Reshaping a nanobody against YosR

The starting design is a nanobody (VHH) that sits against the thioredoxin-like protein YosR, reaching a patch made mostly of loops through its CDR2 and CDR3, with a little help from CDR1.

Target sequence: MKVQVLTTPGCSTCNTLEKMLEKLGIHYDLIDVTEEPEFLEKYPIFTAPGLVIDDKLEFVGIPKLVELEKKLSK

Starting binder: QLQLVESGGGLVQAGGSMRLSCAASGTSSSYVFGWHRQAPGKQRELVARILGDATEYDDSVKGRFTISRDNTKNTVYLQMNSLKVEDTAVYYCAAITAIRFLLSEEFDYWGQGTQVTVSS

Computed backbone of the complex, before any changes:
């Protein structure tokens, strides 16, 4: 399972999502879209964070824990 | 620099439809495009925005208005259906690079506006 967090510099909501993933024991990559802008072309978001799971944009912003756990099961 | 030219405004009866066009010319950077409107005596407000396949709408126009983009013509559209007198405003096309939008949420480029008048 590949998990990527689309982030911007200084994004406090991004830090919150990162902490949620860490508490769930999920490994993830941080993708700073200001350094890798092709990720915004592939995964358009109007606000950070974006949560990409197995090459699909699944959430924008902070998901509810129940919905996040459901998507990460398997 | 990105240049934006609106067209398609005019007079329409309530319940009618109208399509606004925004021709964009300039750089090939990824842009958020938005339609905004300003009614007399009111502040300019976001109506709809588009980035790639992502769209968002103000609640007052959801289900009635559709923003779309034709990449081959570099043109952004606003299809307005079931128009109400309250939709009367000057409509502006606006744009900003996707990265700058995530950092500021302010649009950098603005068209001159087109008047939409909905009569009862």
């Amino acid at each position: 399972m590949k998990v990527q967090v689309l982030t911007t510099p200084g994004c406090s909501t991004c830090n919150t999502l990162e902490k949620m993933l860490e508490k769930l024991g999920i490994h993830y990559d941080l993708i700073d879209v200001t350094e890798e802008p092709e990720f915004l072309e592939k995964y358009p978001i109007f606000t950070a964070p974006g949560l990409v799971i197995d090459d699909k944009l699944e959430f924008v912003g902070i998901p509810k824990l129940v919905e996040l756990e459901k998507k990460l099961s398997k | 620099q990105l240049q934006l030219v609106e067209s398609g405004g005019g007079l329409v009866q309530a319940g009618g439809s109208m399509r606004l066009s925004c021709a964009a010319s300039g750089t090939s950077s990824s842009y958020v495009f938005g339609w905004h409107r300003q009614a007399p005596g009111k502040q300019r407000e976001l109506v709809a925005r588009i980035l790639g396949d992502a769209t968002e709408y103000d609640d007052s126009v959801k289900g009635r208005f559709t923003i779309s983009r034709d990449n081959t013509k570099n043109t952004v559209y606003l299809q307005m259906n079931s128009l109400k007198v309250e939709d009367t405003a000057v409509y502006y096309c606006a744009a900003i690079t996707a990265i700058r939008f995530l950092l500021s949420e302010e649009f950098d480029y603005w068209g001159q506006g087109t008047q939409v008048t909905v009569s009862s």

Numbering runs sequentially along each chain rather than by an antibody scheme. Binder residues V32, R49, L51, A54, E56, F101 and L102 gather around target F46, while binder I99 and L103 meet target T34 and T8, respectively. All structures and binding changes here are computed, not measured. Each mutant is built on the current lead, initially the starting design, and its replacements carry forward only if it takes the lead.

1. Binder S30 grazes target E41, and binder L103 rests on target T8. Do S30→D and L103→K make the nanobody bind better? Prediction: No, it binds worse. The model cannot place this mutant reliably. Aspartate may repel the nearby glutamate, or lysine may be a poor substitute for leucine's nonpolar contact.

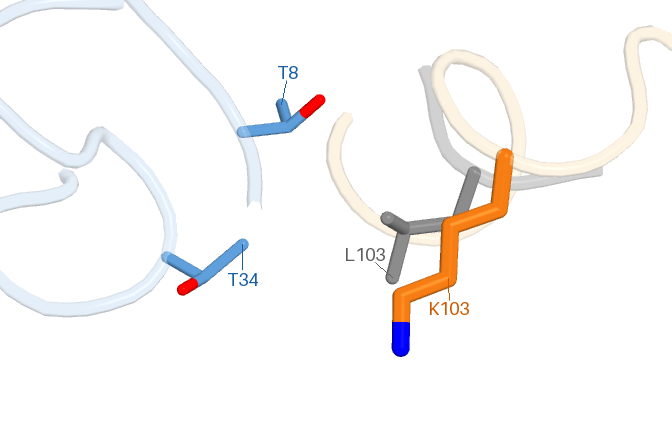
Binder L103→K near target T8 and T34, with the old side chain gray, the new one orange and target residues blue. These views use one predicted model apiece and draw its polar contacts as dashes; only those that persist from model to model count as bonds in the text.

2. Binder R49 and E56 both lie against target F46. Could R49→W with E56→M weaken the interaction, or strengthen it? Prediction: It likely weakens it greatly. No dependable pose emerges. Charged side chains can touch a ring through their carbon stems, and these hydrophobic replacements may not reproduce that fit.

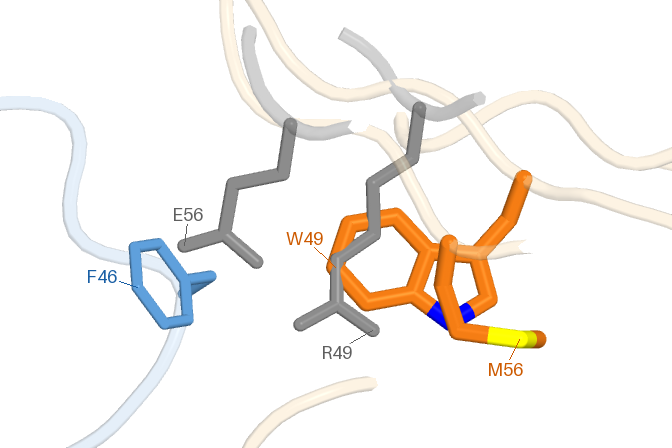
Binder R49→W and E56→M beside target F46.

3. Binder V32 and F101 also contact target F46. Could V32→W with F101→W give a tighter hold? Prediction: No, a looser hold. The binding geometry becomes uncertain, perhaps because two tryptophans crowd the space around the target's ring.

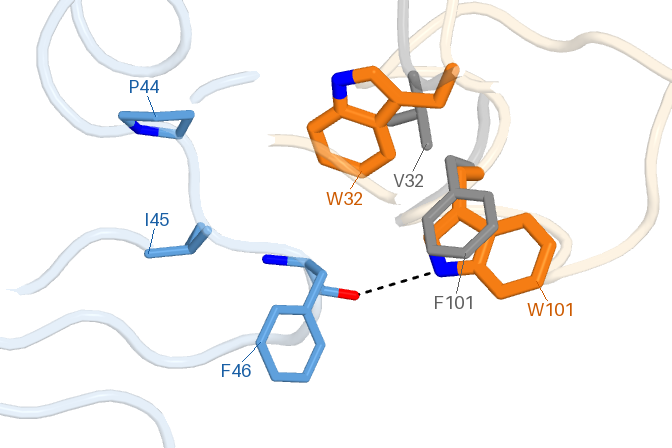
Binder V32→W and F101→W near target P44, I45 and F46.

4. Binder S30 only brushes target E41, and binder T97 has no stable contact. Would S30→G with T97→D improve on the current lead? Prediction: Yes, a large improvement, making this the current lead. Neither new residue holds a steady contact, but binder A98 now meets target L40, and binder I99 gains target V33 and L40. The effect seems indirect, possibly a change in how CDR3 settles.

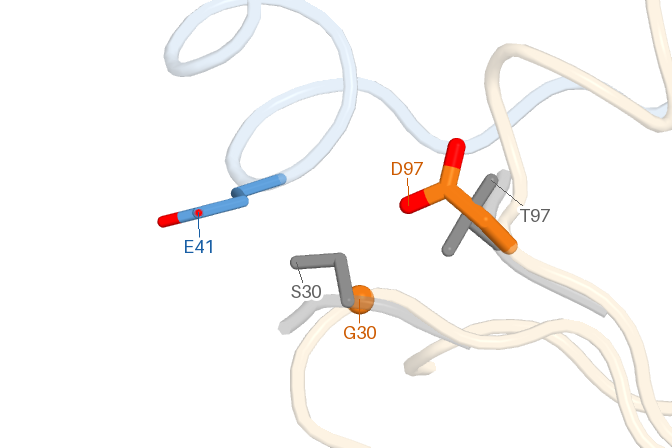
Binder S30→G and T97→D, shown with target E41.

5. Binder I99 touches target V33, T34 and L40, while binder L102 nestles among target T8, L40, I45, F46 and T47. Is I99→S with L102→A better or worse at binding than the current lead? Prediction: It is far worse. Its placement is unresolved, but both replacements remove nonpolar bulk that probably anchors CDR3.

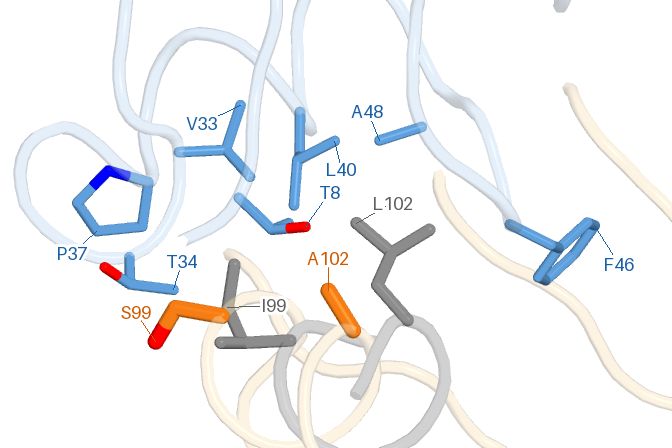
Binder I99→S and L102→A near target T8, V33, T34, L40 and F46.

6. Binder R49 and E56 flank target F46. Do R49→E and E56→I make binding go up? Prediction: No, it goes down. Both new side chains still reach target F46, so the contacts do not explain the loss.

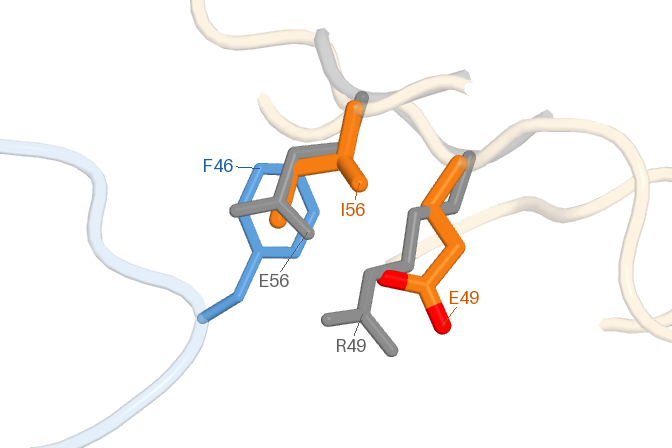
Binder R49→E and E56→I around target F46.

7. Binder L102 spans target T8, L40 and I45 through T47, and binder L103 touches target T8 and T34. Could L102→V with L103→Q change the strength of the interaction? Prediction: Yes, it likely weakens it sharply. Valine keeps only target T8 and L40, and glutamine only target T34. The shorter valine seems unable to reach the loop carrying target F46, though the polar glutamine may also cost something.

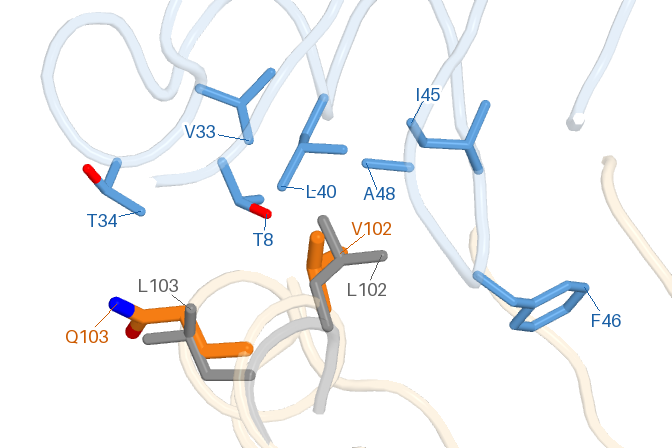
Binder L102→V and L103→Q near target T8, T34, L40, I45 and F46.

8. Binder E56 meets target F46, and binder I99 meets target V33, T34 and L40. Could E56→D with I99→V tighten the hold? Prediction: No, the hold stays similar, and the current lead stands. Aspartate keeps target F46, valine trades target V33 for P37, and binder A98 loses target L40. These conservative trims appear tolerable together.

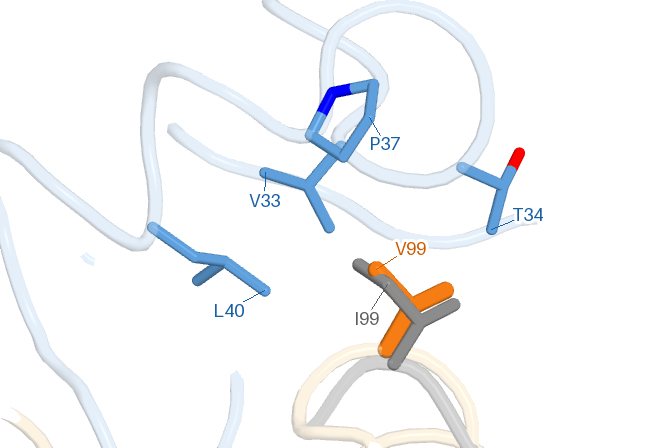
Binder I99→V among target V33, T34, P37 and L40.

9. Binder E56 lies on target F46, which binder L102 touches along with the neighboring patch. Would E56→L with L102→S be an advance on the current lead? Prediction: No, a large step backward. The model finds no trustworthy arrangement. A small, polar serine probably leaves the leucine's site unfilled.

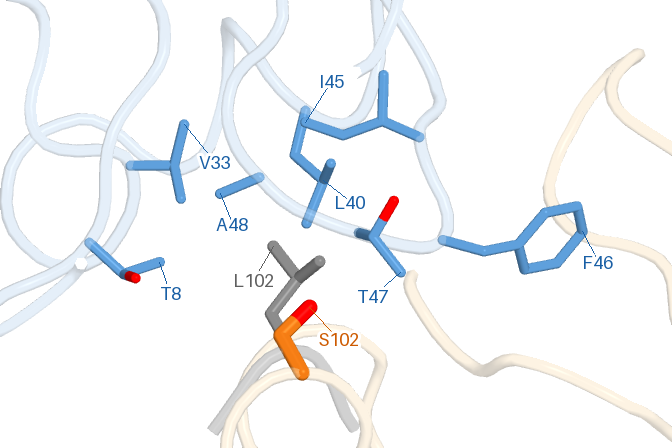
Binder L102→S laid onto the earlier design's pose, near target T8, L40, I45 and F46.

10. Binder R49 shares target F46 with binder L102. How does R49→Y with L102→S bind compared with the current lead? Prediction: It is far worse. Again the pose is uncertain. The recurring serine is a natural suspect, although it is not tested alone.

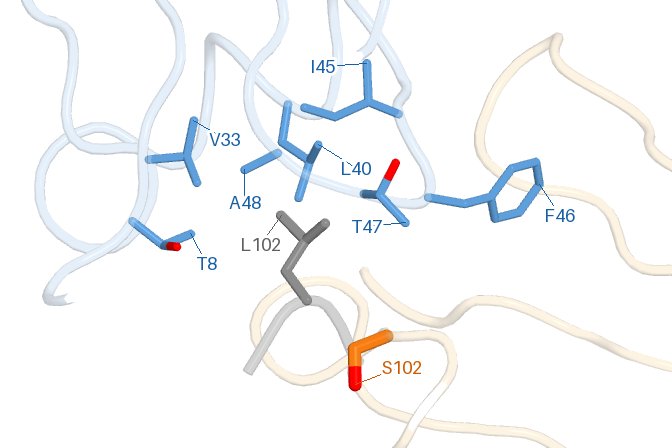
Binder L102→S overlaid on the earlier design's pose, beside target L40, F46 and T47.

11. Binder G52 skims target P44, and binder I99 contacts target V33, T34 and L40. Do G52→V and I99→V improve binding? Prediction: Yes, binding goes up, and this mutant becomes the current lead. Binder V52 rests on target E41 and P44, and binder V99 on target T34 and P37, while binder A98 loses target L40. Since I99→V was part of a neutral pair in mutant 8, the added side chain at 52 may be what helps, though it is not isolated.

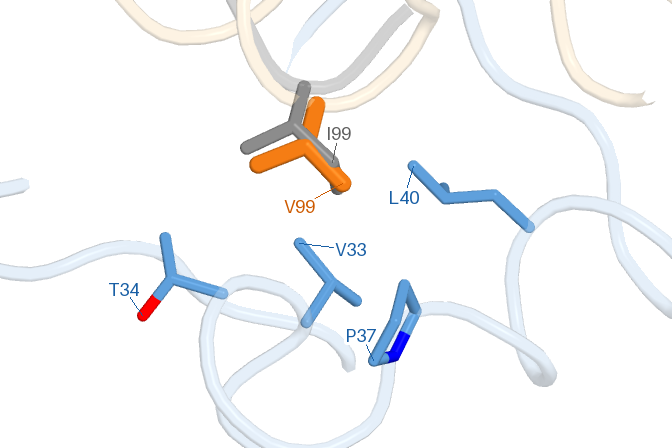
Binder I99→V beside target V33, T34, P37 and L40.

12. Binder R49 touches target F46, and binder L51 bridges target P44 and F46. Could R49→W with L51→M shift the interaction either way? Prediction: Yes, it should weaken it greatly. The contact partners are unchanged and offer no explanation, although tryptophan at 49 also accompanied the large loss in mutant 2.

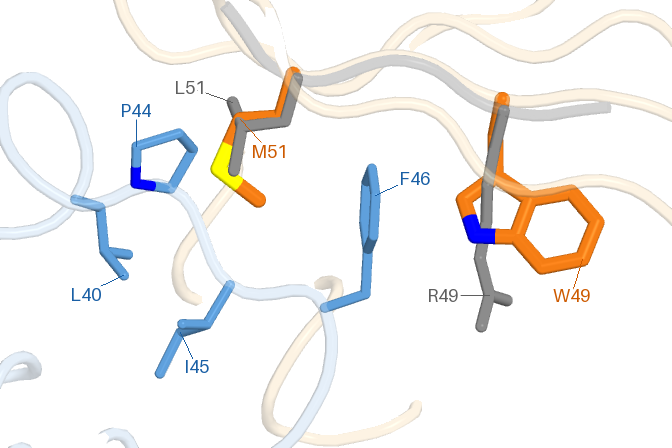
Binder R49→W and L51→M near target L40, P44, I45 and F46.

13. Binder S28 makes no lasting contact, and binder F101 leans on target F46. Could S28→I with F101→Y give a tighter hold? Prediction: Yes, a tighter hold, and both replacements join the current lead. Isoleucine still lacks a steady contact, and tyrosine keeps target F46. The contacts do not reveal which replacement helps, or why.

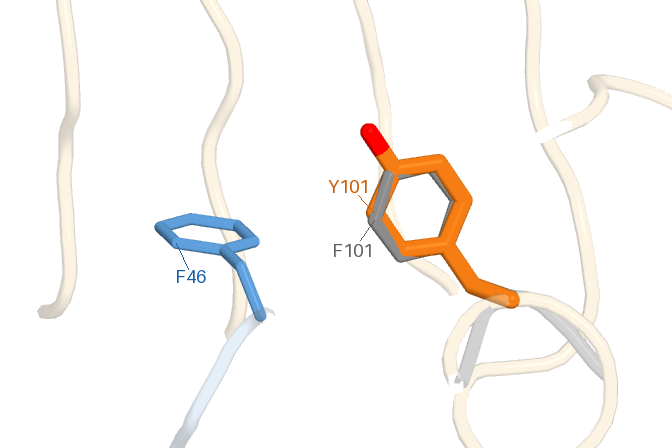
Binder F101→Y beside target F46.

14. Binder L51 covers target P44 and F46, and binder T55 just reaches the latter. Would L51→N with T55→S be an improvement? Prediction: No, a big step backward. Asparagine keeps both partners and adds a hydrogen bond to the backbone of target I45, while serine remains marginal. That bond may not repay the cost of taking an amide out of water.

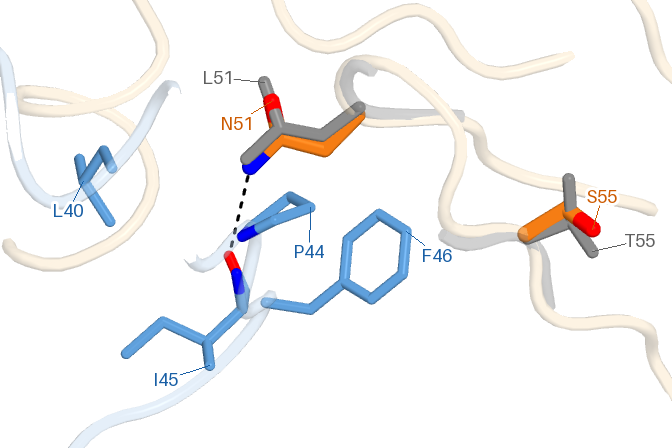
Binder L51→N and T55→S near target L40, P44, I45 and F46.

15. Binder L51 sits on target P44 and F46, and binder V99 on target T34 and P37. Is L51→I with V99→I worse or better than the current lead? Prediction: It is worse. Binder I51 adds target L40 and I45, and binder I99 exchanges target P37 for V33 and L40. However, binder A54 loses target F46 and binder L103 loses target T34, suggesting that local gains disturb the wider fit.

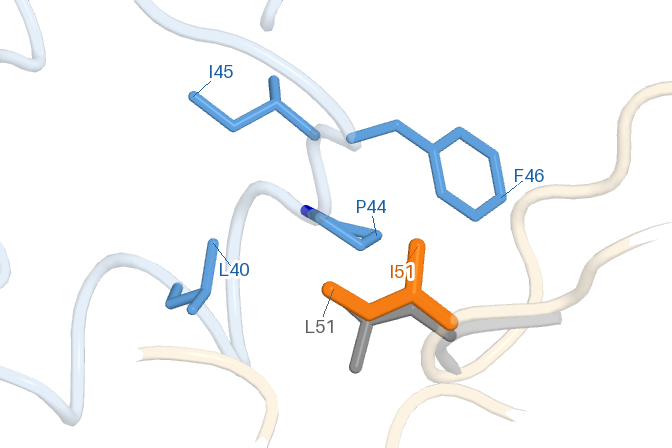
Binder L51→I among target L40, P44, I45 and F46.

16. Binder S29 has no steady partner, and binder Y101 contacts target F46. Do S29→T and Y101→N make it bind better? Prediction: No, binding stays about the same, so neither is kept. Threonine grazes target E41, and asparagine hydrogen-bonds to the backbone of target F46, perhaps making up for the lost ring contact.

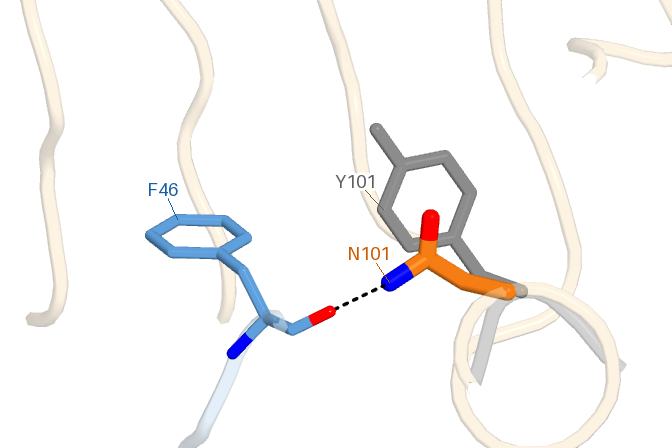
Binder Y101→N next to target F46.

17. Binder I50 lightly touches target F46, and binder E105 brushes target F46 and T47. Could I50→F with E105→Y weaken the interaction? Prediction: Yes, it likely does. Phenylalanine stays peripheral and tyrosine settles against target T47, so the contacts leave the loss unexplained. The extra bulk might distort the binder's loops.

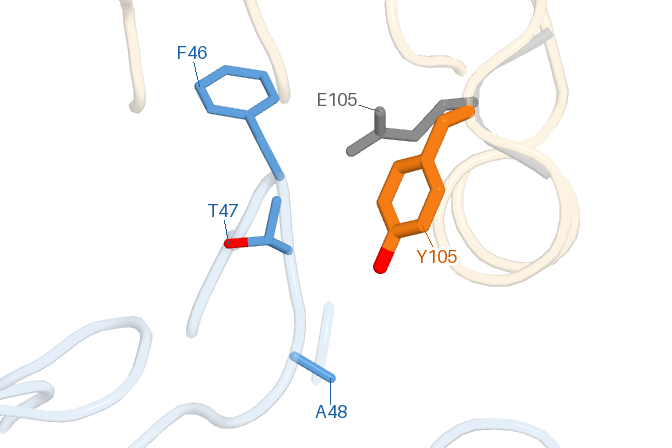
Binder E105→Y near target F46, T47 and A48.

18. Binder G30 now sits just within reach of target E41, and binder A54 lies against target P44 and F46. Could G30→S with A54→S firm up the hold? Prediction: No, it loosens. Binder S30 still only grazes target E41, while binder S54 keeps its partners and hydrogen-bonds to the backbone of target P44. Burying a hydroxyl, or losing glycine's flexibility, may outweigh that bond.

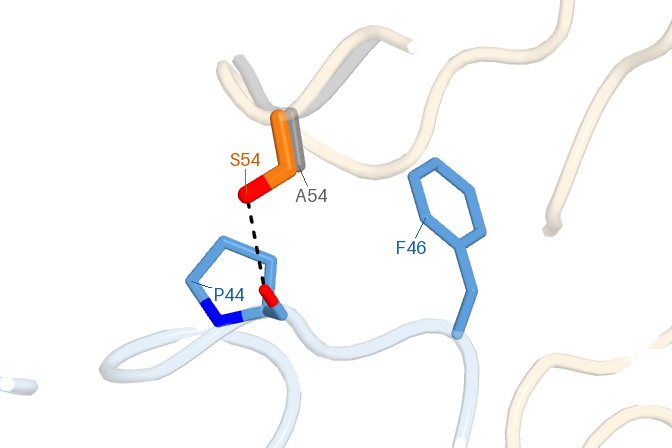
Binder A54→S beside target P44 and F46.

19. Binder I50 skirts target F46, and binder L102 fits among target T8, L40 and I45 through T47. Would I50→V with L102→F improve on the current lead? Prediction: No, a large step backward. Valine remains marginal, and phenylalanine adds target V33 and A48. Yet binder Y101 loses target F46, and binder L103 loses target T8 and T34, as though the larger ring pushes its neighbors away.

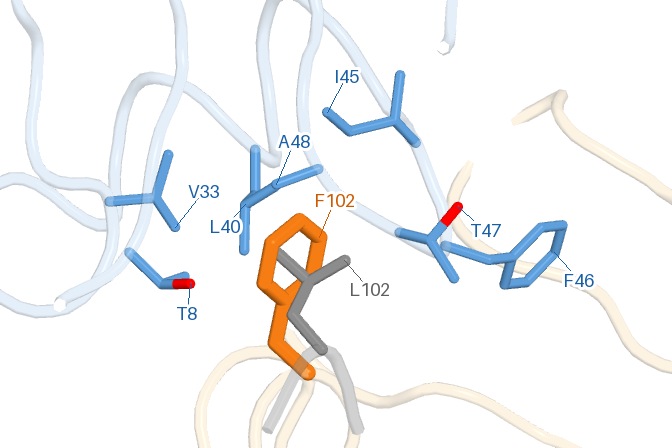
Binder L102→F among target T8, V33, L40, F46 and A48.

The best design overall is mutant 13, which carries S28→I, S30→G, G52→V, T97→D, I99→V and F101→Y. It is predicted to bind far better than the starting design, and its interface is modelled with confidence.

Final binder: QLQLVESGGGLVQAGGSMRLSCAASGTISGYVFGWHRQAPGKQRELVARILVDATEYDDSVKGRFTISRDNTKNTVYLQMNSLKVEDTAVYYCAAIDAVRYLLSEEFDYWGQGTQVTVSS

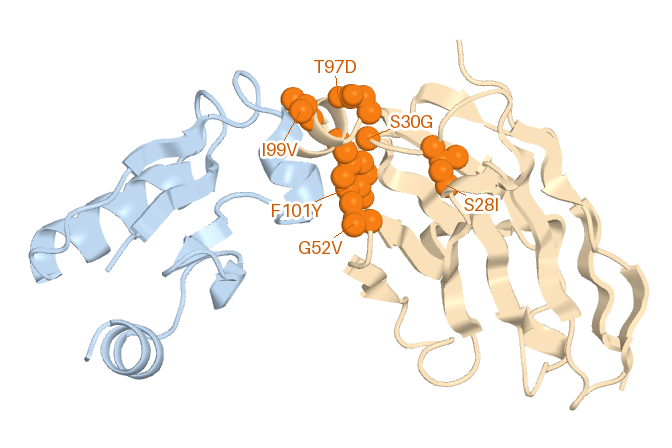
The whole final complex, with the target pale blue, the binder pale orange and side chains that differ from the start as orange spheres.

What does YosR want from a binder? Because replacements come in pairs, the preferences at single positions are inferences. The predictions favor a close-fitting collar around target F46 and P44, formed by binder V32, R49, L51, V52, A54, E56 and Y101. Within it they favor arginine at 49, leucine at 51, compact nonpolar residues at 32, 52 and 54, and an acidic residue at 56. Position 101 seems more forgiving, accepting tyrosine or a hydrogen-bonding asparagine.

In CDR3, the predictions strongly favor leucine at 102, spanning target T8, L40 and I45 through T47, since every mutant with a smaller or larger residue there fares far worse. Binder V99 and L103 extend the nonpolar contact toward target T34, and binder G30 and D97 appear to help indirectly as a pair. The predictions disfavor crowding target F46 with larger aromatics, putting polar groups at binder positions 51 or 54, and gaining new contacts at the expense of the existing fit.